# Substitutions at a nanobody interface with ClpS

The target is the ATP-dependent Clp protease adapter protein ClpS, from Pseudomonadota.

Target sequence: MSTSSQNDLLLAPSAQKSDVAQPDLFEVVLHNDDYTTMDFVIEVICRFFYQTAEVAEKLMLKVHFEGSAVVGIFPRDIAETKARQVIAYAREKGHPLMCSIRPQ

Starting nanobody, numbered sequentially: QVQLVESGGGLVRTGGSLRLSCAASGSDLSRSMFKWYRQAPGLQREWIATILRSGSIQYASSVEGRFTGSRENEETVYLYLNNLEPEDTAVYYCEVVLLSTNESYWGQGTQVTVSS

In silico complex, binder last:
Amino acid sequence: MSTSSQNDLLLAPSAQKSDVAQPDLFEVVLHNDDYTTMDFVIEVICRFFYQTAEVAEKLMLKVHFEGSAVVGIFPRDIAETKARQVIAYAREKGHPLMCSIRPQ
Amino acid sequence: QVQLVESGGGLVRTGGSLRLSCAASGSDLSRSMFKWYRQAPGLQREWIATILRSGSIQYASSVEGRFTGSRENEETVYLYLNNLEPEDTAVYYCEVVLLSTNESYWGQGTQVTVSS
């Protein structure tokens, strides 16, 4: 994800908008199920969303008790890639863990 | 496979303090978290604290600031009950959750009674 163009920190927003699109942000969401172990959810959060063990434990508890949790926020392409990677990894390890994205 | 024993309950006056203990034994507890609950007569069991493997602790808003959890080691956690009020009268329970299996185990509880 690049920041806005290097030259445009000098430009104020105006009524005449430029062609530069601002990326829409998407939430990556993990969903609870009856089979995926809590350890695996923690591992996924650390591995794919680069959270500390402490933050990952808290997010895992939110998934388990609230049904789902936002584990990262990214531009669409990155969020889609993360969700696919999580699902593929979970299936490789024998877990039905579901991961989705949604607009912020 | 895992046994838990809560202890440290008793009768205490309003404004008093107690330390509850939860000791687990049996299976490998290296990958576990502990939770404290209480159940007053006629009410549903209320979650009050979670003690994570990392040592981080989450509290219910009803007890935050008055109750403090701690983890001594993989097998033993404490709950410090401070500035107790009659409304804190309950049986206090400990649960251990094994993160590798999602299995949980419960103790029999320890009675806390707060008198005016």
């Amino acid at each position: 994800m690049s920041t806005s163009s290097q030259n445009d920190l000098l430009l104020a927003p105006s009524a005449q908008k430029s062609d530069v699109a601002q990326p829409d942000l998407f939430e990556v969401v993990l969903h609870n199920d009856d089979y995926t172990t809590m350890d695996f959810v923690i591992e996924v959060i650390c591995r794919f969303f680069y959270q500390t063990a402490e933050v990952a434990e808290k997010l895992m508890l939110k998934v388990h008790f609230e049904g789902s949790a936002v584990v990262g926020i990214f531009p669409r392409d990155i969020a889609e890639t993360k969700a696919r990677q999580v699902i593929a990894y979970a299936r490789e390890k024998g877990h039905p863990l579901m991961c989705s994205i949604r607009p912020q | 496979q895992v046994q838990l024993v809560e202890s440290g309950g008793g009768l205490v006056r309003t404004g008093g303090s107690l330390r509850l203990s939860c000791a687990a034994s049996g299976s490998d507890l290296s990958r576990s978290m502990f939770k404290w609950y209480r159940q007053a007569p006629g009410l549903q069991r209320e979650w009050i604290a979670t003690i994570l493997r990392s040592g981080s602790i989450q509290y219910a808003s009803s007890v935050e600031g008055r109750f403090t959890g701690s983890r001594e080691n993989e097998e033993t956690v404490y709950l410090y009950l401070n500035n107790l009020e009659p409304e804190d009268t309950a049986v206090y329970y400990c649960e251990v959750v094994l993160l590798s299996t999602n299995e949980s185990y419960w103790g029999q509880g320890t009675q806390v009674t707060v008198s005016s």

All structures and outcomes here come from computed predictions, not from binding measurements.

## CDR2 and the target's Glu57

The first design changed the nanobody's Ser54 to Pro and Gln58 to Tyr. Ser54 had hydrogen-bonded to the target's Glu57, including through backbone, while Gln58 grazed the target's Lys58 and Leu61. Predicted binding was greatly reduced, with no reliable pose. Proline lacks both a hydroxyl and a backbone NH, which may have mattered, though tyrosine could share the blame.

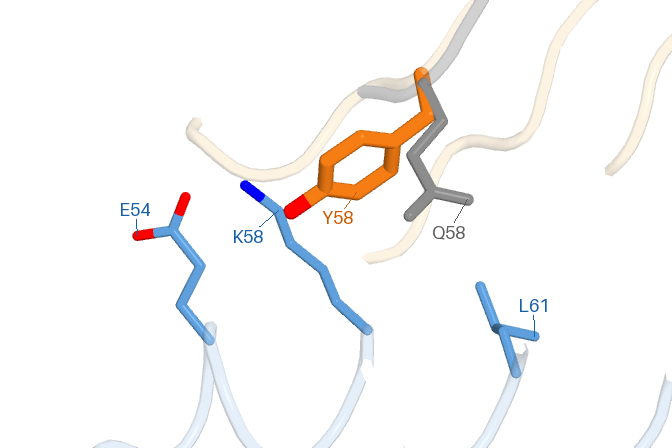
Gln58 to Tyr on the earlier pose, near target Glu54, Lys58 and Leu61, with the old side chain gray, the new one orange and the target blue. Dashes in these pictures mark polar contacts in a single prediction; the text counts only contacts that most of the models share.

Next came Leu52 to Ala and Ser54 to Thr, replacing a leucine that lay against the target's Glu57 and Leu61 and the serine bonded to Glu57. The modelled interface deteriorated. Both new residues only brushed the target. Alanine probably left too little surface for packing, and new contacts elsewhere, including one with the target's His64, did not compensate.

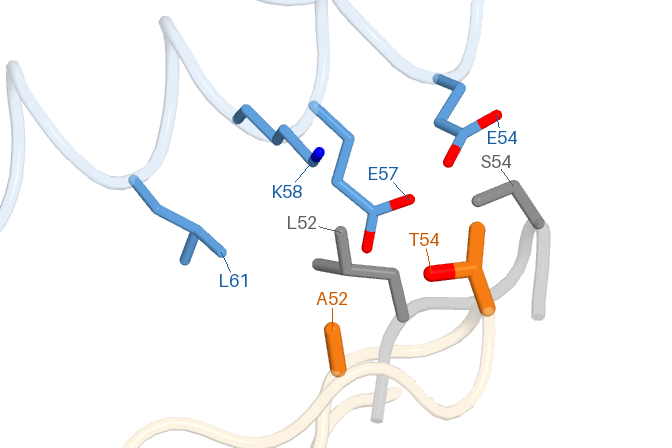
Leu52 to Ala and Ser54 to Thr, beside target Glu54, Glu57, Lys58 and Leu61.

Arg53 to Gly and Ser54 to Lys altered two neighbours of the target's Glu57, one in faint contact and one hydrogen-bonded. Predicted binding was sharply reduced, and the starting nanobody remained the current lead. No dependable pose emerged, so a loosened loop and lost serine bonds are only possible explanations.

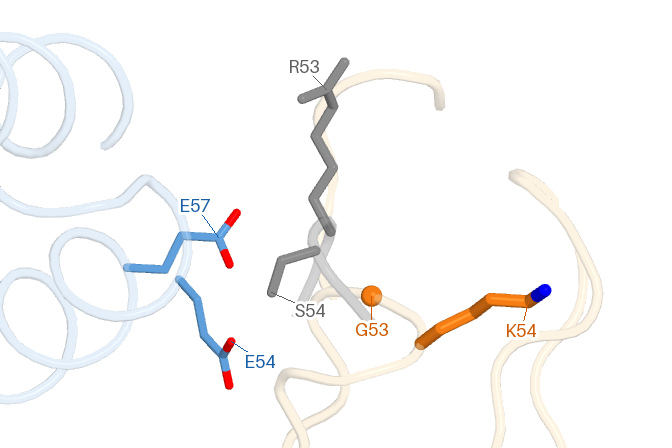
Arg53 to Gly and Ser54 to Lys on the earlier pose, near target Glu54 and Glu57.

## The loops spanning the target's Asp39 and Glu57

Leu52 to Trp was paired with Leu99 to Tyr. Leu52 had rested on the target's Glu57 and Leu61, while Leu99, in CDR3, packed against the target's Met38 and Asp39 and bonded to them backbone to backbone. The modelled interface deteriorated. Tyr99 kept those bonds, reached the target's Ile42 and Met60, and hydrogen-bonded to Glu57. However, Trp52 packed only against Leu61, and the nanobody's Ser54 and Ser56 lost their hydrogen bonds, suggesting that the added bulk displaced CDR2.

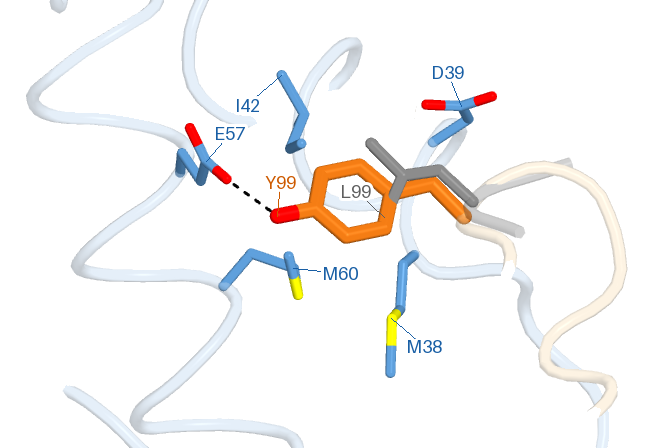
Leu99 to Tyr among target Met38, Asp39, Ile42, Glu57 and Met60.

Arg31 to Thr, in CDR1, came with Ser56 to Ala. Arg31 had formed a salt bridge with the target's Asp39, and Ser56 a hydrogen bond with its Glu54. Predicted binding was heavily reduced, leaving no credible pose. Removing partners for two acidic residues at once was a plausible cause.

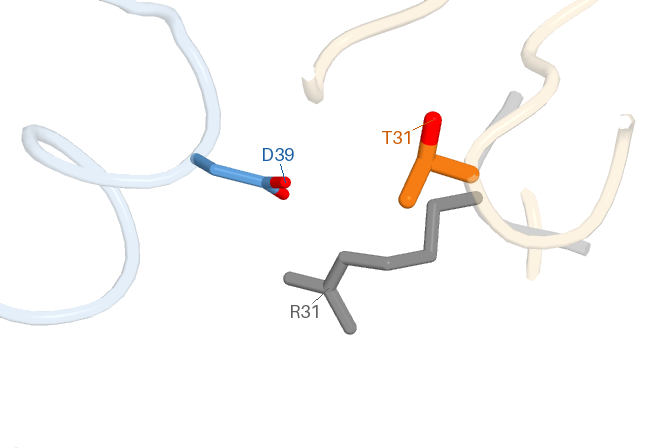
Arg31 to Thr on the earlier pose, beside target Asp39.

Arg53 to Ser and Gln58 to Asp replaced two marginal contacts, with the target's Glu57 and with its Lys58 and Leu61, respectively. The modelled interface improved, and this design became the current lead. Ser53 made side-chain and backbone hydrogen bonds with Glu57, while the nanobody's Ser54 gave one up and Leu52 gained packing against Lys58. Asp58 made no lasting contact. A short hydroxyl side chain at 53 seemed well placed for the carboxylate, although neither substitution was tested alone.

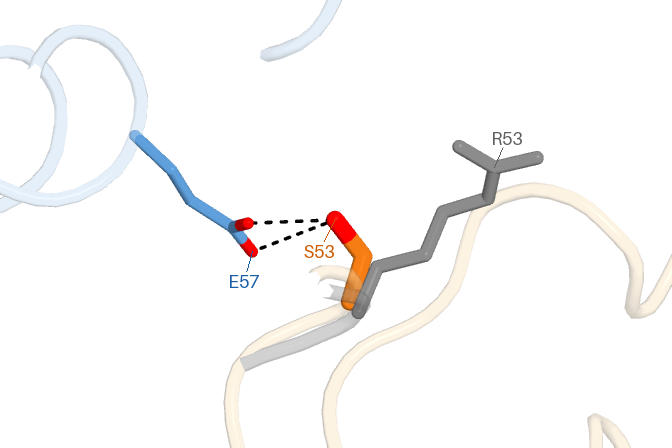
Arg53 to Ser beside target Glu57.

On this new lead, Ser53 to Thr and Leu99 to Ile changed the residues bonded to the target's Glu57 and to its Met38 and Asp39 backbone. Predicted binding was greatly reduced, and no pose was trustworthy. Both replacements branch next to the backbone, which might have crowded these close hydrogen bonds.

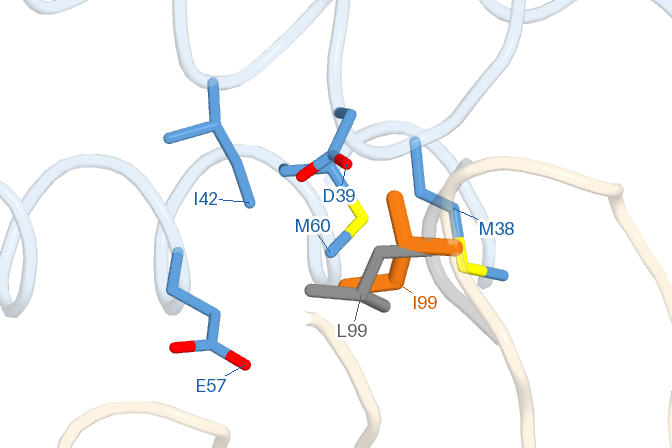
Leu99 to Ile on the earlier pose, among target Met38, Asp39, Ile42, Glu57 and Met60.

Leu52 to Asn accompanied Ser100 to Gln. Leu52 had packed against the target's Glu57, Lys58 and Leu61, whereas Ser100 skimmed its Thr37 and Asp39. The modelled interface deteriorated severely. The nanobody adopted a different pose, with neither new residue in steady contact. A polar amide was probably a poor replacement for leucine's hydrocarbon surface.

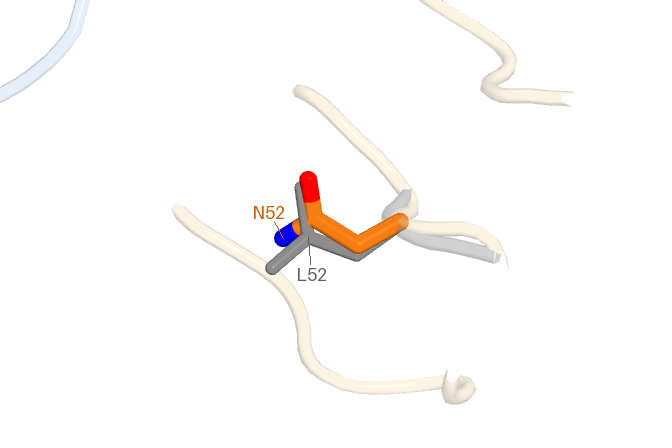
Leu52 to Asn, with the old binder laid onto the new pose and no target residue close enough to draw.

Another design combined Leu52 to Asn, Ser56 to Ala and Asn102 to His. Besides Leu52's packing and Ser56's bond to the target's Glu54, this involved Asn102, which lay against the target's Thr37 and hydrogen-bonded to the backbone of Thr36 and Met38. Predicted binding was strongly reduced. With three contacts altered and no reliable pose, the cause could not be isolated.

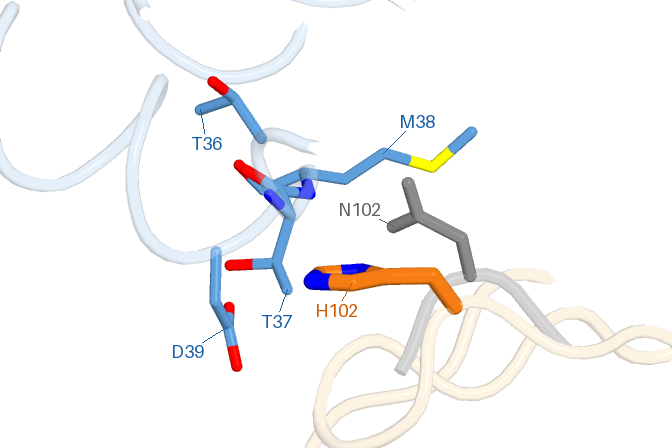
Asn102 to His on the earlier pose, near target Thr36, Thr37, Met38 and Asp39.

## The target's Met38 and the neighbouring helix

Met33 to Leu, Val97 to Ile and Leu99 to Phe were made together. All three original residues had touched the target's Met38, with Met33 also against its Leu61 and Leu99 against its Asp39. Predicted binding was improved, making this the current lead. Leu33 retained only Leu61, while Ile97 added the target's Phe65. Phe99 preserved the backbone bonds and extended to the target's Ile42, Glu57 and Met60. The nanobody's Ser100 gained a backbone hydrogen bond with Asp39, though Ser54 lost its remaining bond to Glu57. Fuller filling of this largely hydrophobic surface likely explained the gain.

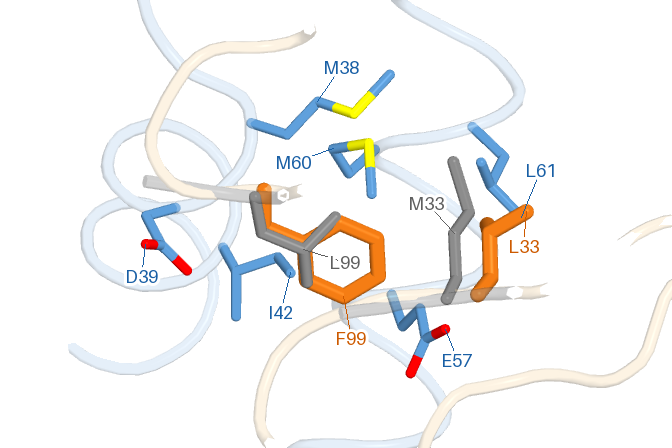
Leu99 to Phe and Met33 to Leu, among target Met38, Asp39, Ile42, Glu57, Met60 and Leu61.

Leu52 to Met, Ser53 to Arg and Ser54 to Lys followed. Leu52 now lay against the target's Glu57 and Lys58, Ser53 bonded to Glu57, and Ser54 made only glancing contacts. The modelled interface deteriorated. Met52 added the target's Leu61, Arg53 formed a salt bridge with Glu57, and Lys54 had no steady partner. An exposed, flexible salt bridge may have been worth less than serine's hydrogen bonds.

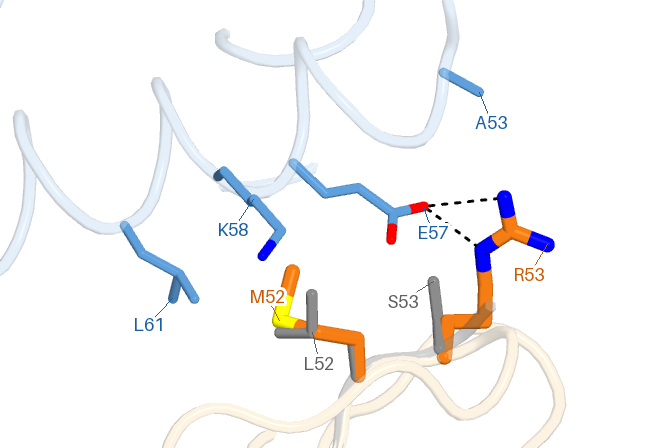
Leu52 to Met and Ser53 to Arg, near target Ala53, Glu57, Lys58 and Leu61.

Ile97 to Val and Ser100 to Ile replaced one residue packed against the target's Met38 and Phe65 and another with a backbone bond to its Asp39. Predicted binding was reduced. Val97, one carbon shorter, no longer reached Phe65, and Ile100 lost the hydrogen bond. Either loss could have been responsible.

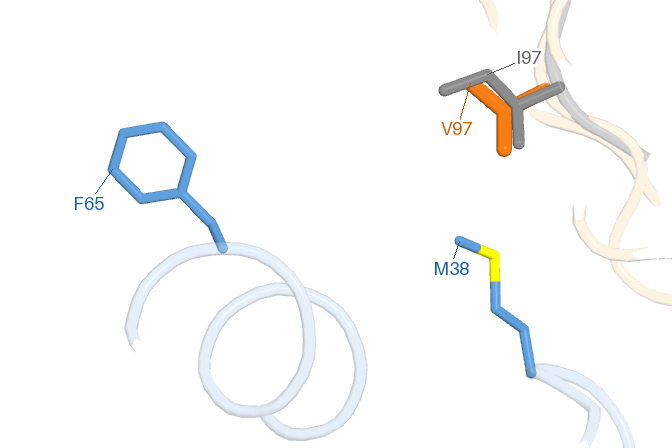
Ile97 to Val beside target Met38 and Phe65.

## Around the target's Thr36 to Asp39

Arg31 to Thr was tried with Asn102 to Asp. Arg31 supplied the salt bridge to the target's Asp39, and Asn102 bonded to the backbone of its Thr36 and Met38. The modelled interface deteriorated drastically, yielding no convincing pose. Aspartate cannot donate hydrogen bonds as asparagine does, and both substitutions made the nanobody more negative near an acidic patch, so either may have hurt.

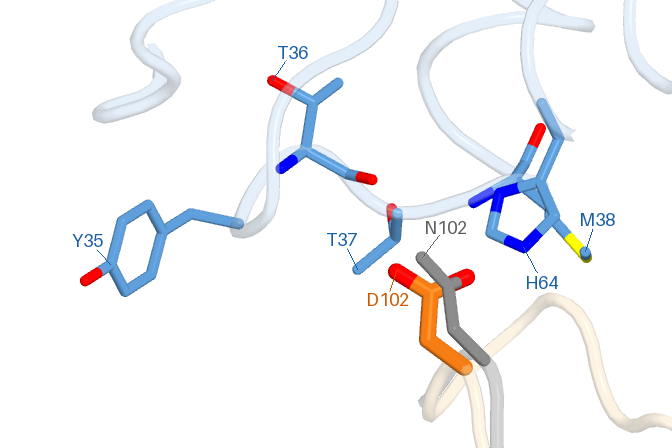
Asn102 to Asp on the earlier pose, near target Tyr35, Thr36, Thr37, Met38 and His64.

Leu98 to Pro and Asn102 to His changed a residue that scarcely met the target's Met38 and, again, the asparagine bonded to the target's backbone. Predicted binding was greatly reduced, without a dependable pose. Proline may have distorted CDR3, or histidine's ring may not have reproduced the amide's geometry.

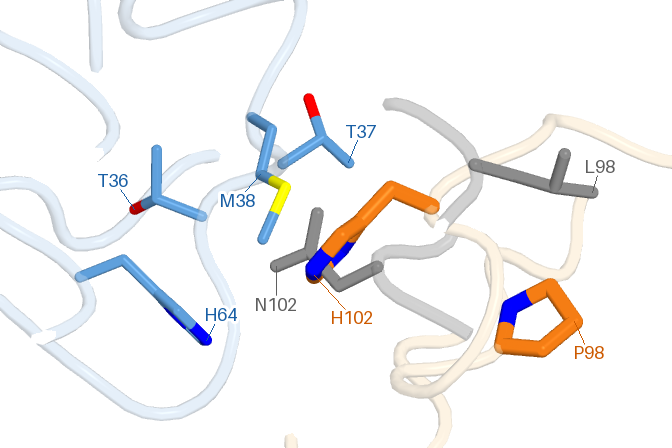
Asn102 to His and Leu98 to Pro, near target Thr36, Thr37, Met38 and His64.

The next design carried Ser53 to Arg, Phe99 to Leu and Asn102 to Arg. These positions had held the target's Glu57, the surface around its Met38, Ile42 and Met60, and its Thr36 and Met38 backbone. The modelled interface deteriorated markedly. Arg53 kept only the backbone bond, and Leu99 fell short of Ile42, Glu57 and Met60. Arg102 bonded to the target's Asp33, Thr36 and His64 but lost Met38. These new polar contacts apparently could not offset the losses.

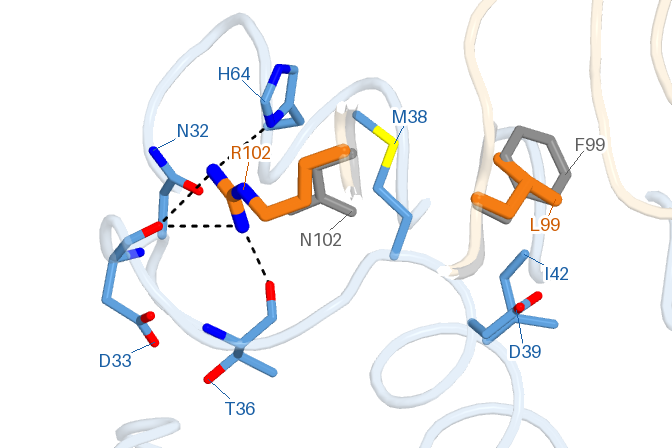
Phe99 to Leu and Asn102 to Arg, among target Asn32, Asp33, Thr36, Met38, Asp39, Ile42 and His64.

Leu52 to Phe, Ser100 to Arg and Asn102 to Asp together changed residues contacting the target's Glu57 and Lys58, its Asp39, and its Thr36 to Met38, respectively. Predicted binding was sharply reduced. No reliable pose showed why, although losing the amide at 102 was again a candidate.

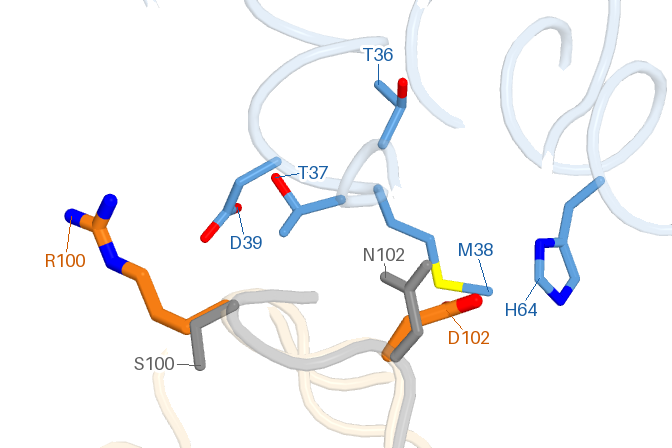
Asn102 to Asp and Ser100 to Arg on the earlier pose, near target Thr36, Thr37, Met38, Asp39 and His64.

Arg31 to Lys and Leu52 to Phe altered the salt bridge to the target's Asp39 and the packing against its Glu57 and Lys58. Predicted binding was essentially unchanged, and the current lead was kept. Lys31 only grazed Asp39, and the nanobody's Ser100 lost its bond there. Meanwhile, Phe52 added the target's Leu61, and the nanobody's Asp58 formed a salt bridge with the target's Lys58. Gains and losses may have cancelled, and Phe52 alone seemed unlikely to explain the preceding result.

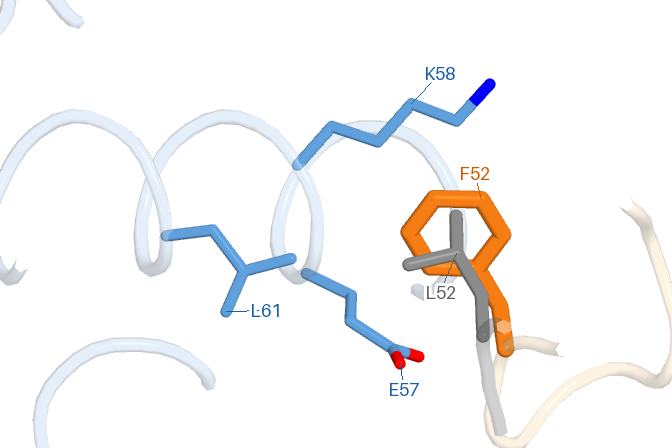
Leu52 to Phe beside target Glu57, Lys58 and Leu61.

Leu98 to Trp and Phe99 to Arg replaced a faint contact with the target's Met38 and the ring that reached its Ile42 and Met60. The modelled interface deteriorated greatly. Trp98 found no steady partner. Arg99 kept the backbone bonds and formed salt bridges with the target's Asp39 and Glu57, but lost Met60. Placing a charge on this hydrophobic surface probably cost more than the salt bridges returned, though tryptophan may also have disturbed the loop.

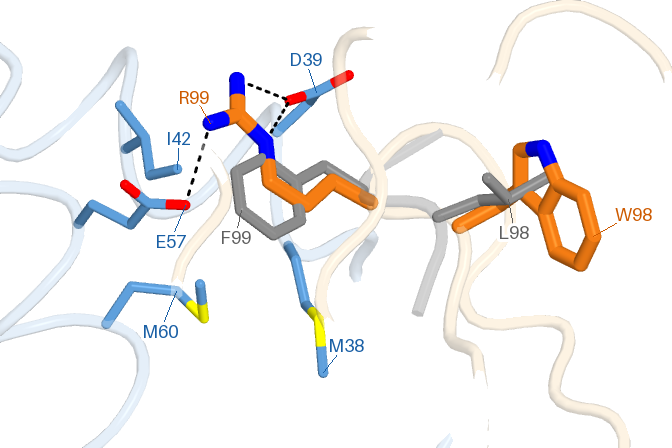
Phe99 to Arg and Leu98 to Trp, among target Met38, Asp39, Ile42, Glu57 and Met60.

## What ClpS wants from a binder

The best design carried Met33 to Leu, Arg53 to Ser, Gln58 to Asp, Val97 to Ile and Leu99 to Phe. Its modelled interface was confident and greatly improved over the start.

Final sequence: QVQLVESGGGLVRTGGSLRLSCAASGSDLSRSLFKWYRQAPGLQREWIATILSSGSIDYASSVEGRFTGSRENEETVYLYLNNLEPEDTAVYYCEVILFSTNESYWGQGTQVTVSS

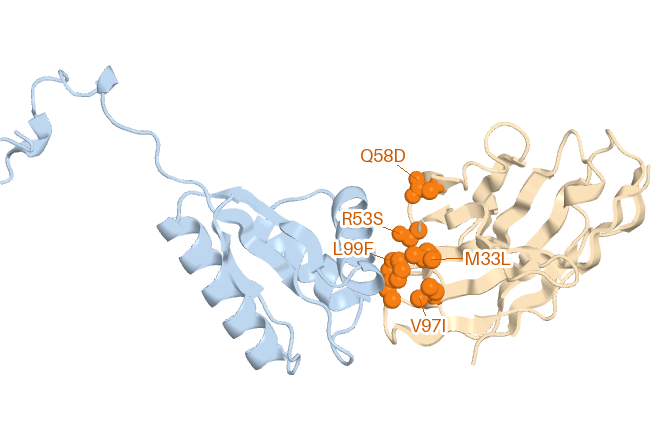
The final complex, with the target pale blue, the nanobody pale orange and the substituted side chains as orange spheres.

The predictions favor a hydrophobic centre: Phe99 against the target's Met38, Ile42 and Met60, Ile97 reaching its Phe65, and Leu33 on its Leu61. Position 99 also pairs with the backbone of the target's Met38 and Asp39, and position 52 suits leucine or possibly phenylalanine.

Around that centre, they favor well-placed polar partners: Asn102 for the target's Thr36 and Met38 backbone, Ser53 for its Glu57, Ser56 for its Glu54, and Arg31 and Ser100 for its Asp39.

They disfavor proline at 54 or 98, small or polar residues at 52, charge at 99, and every tested replacement for Asn102. Extra salt bridges did not guarantee better predicted binding. Because substitutions always came in groups, each single-position preference remains an inference.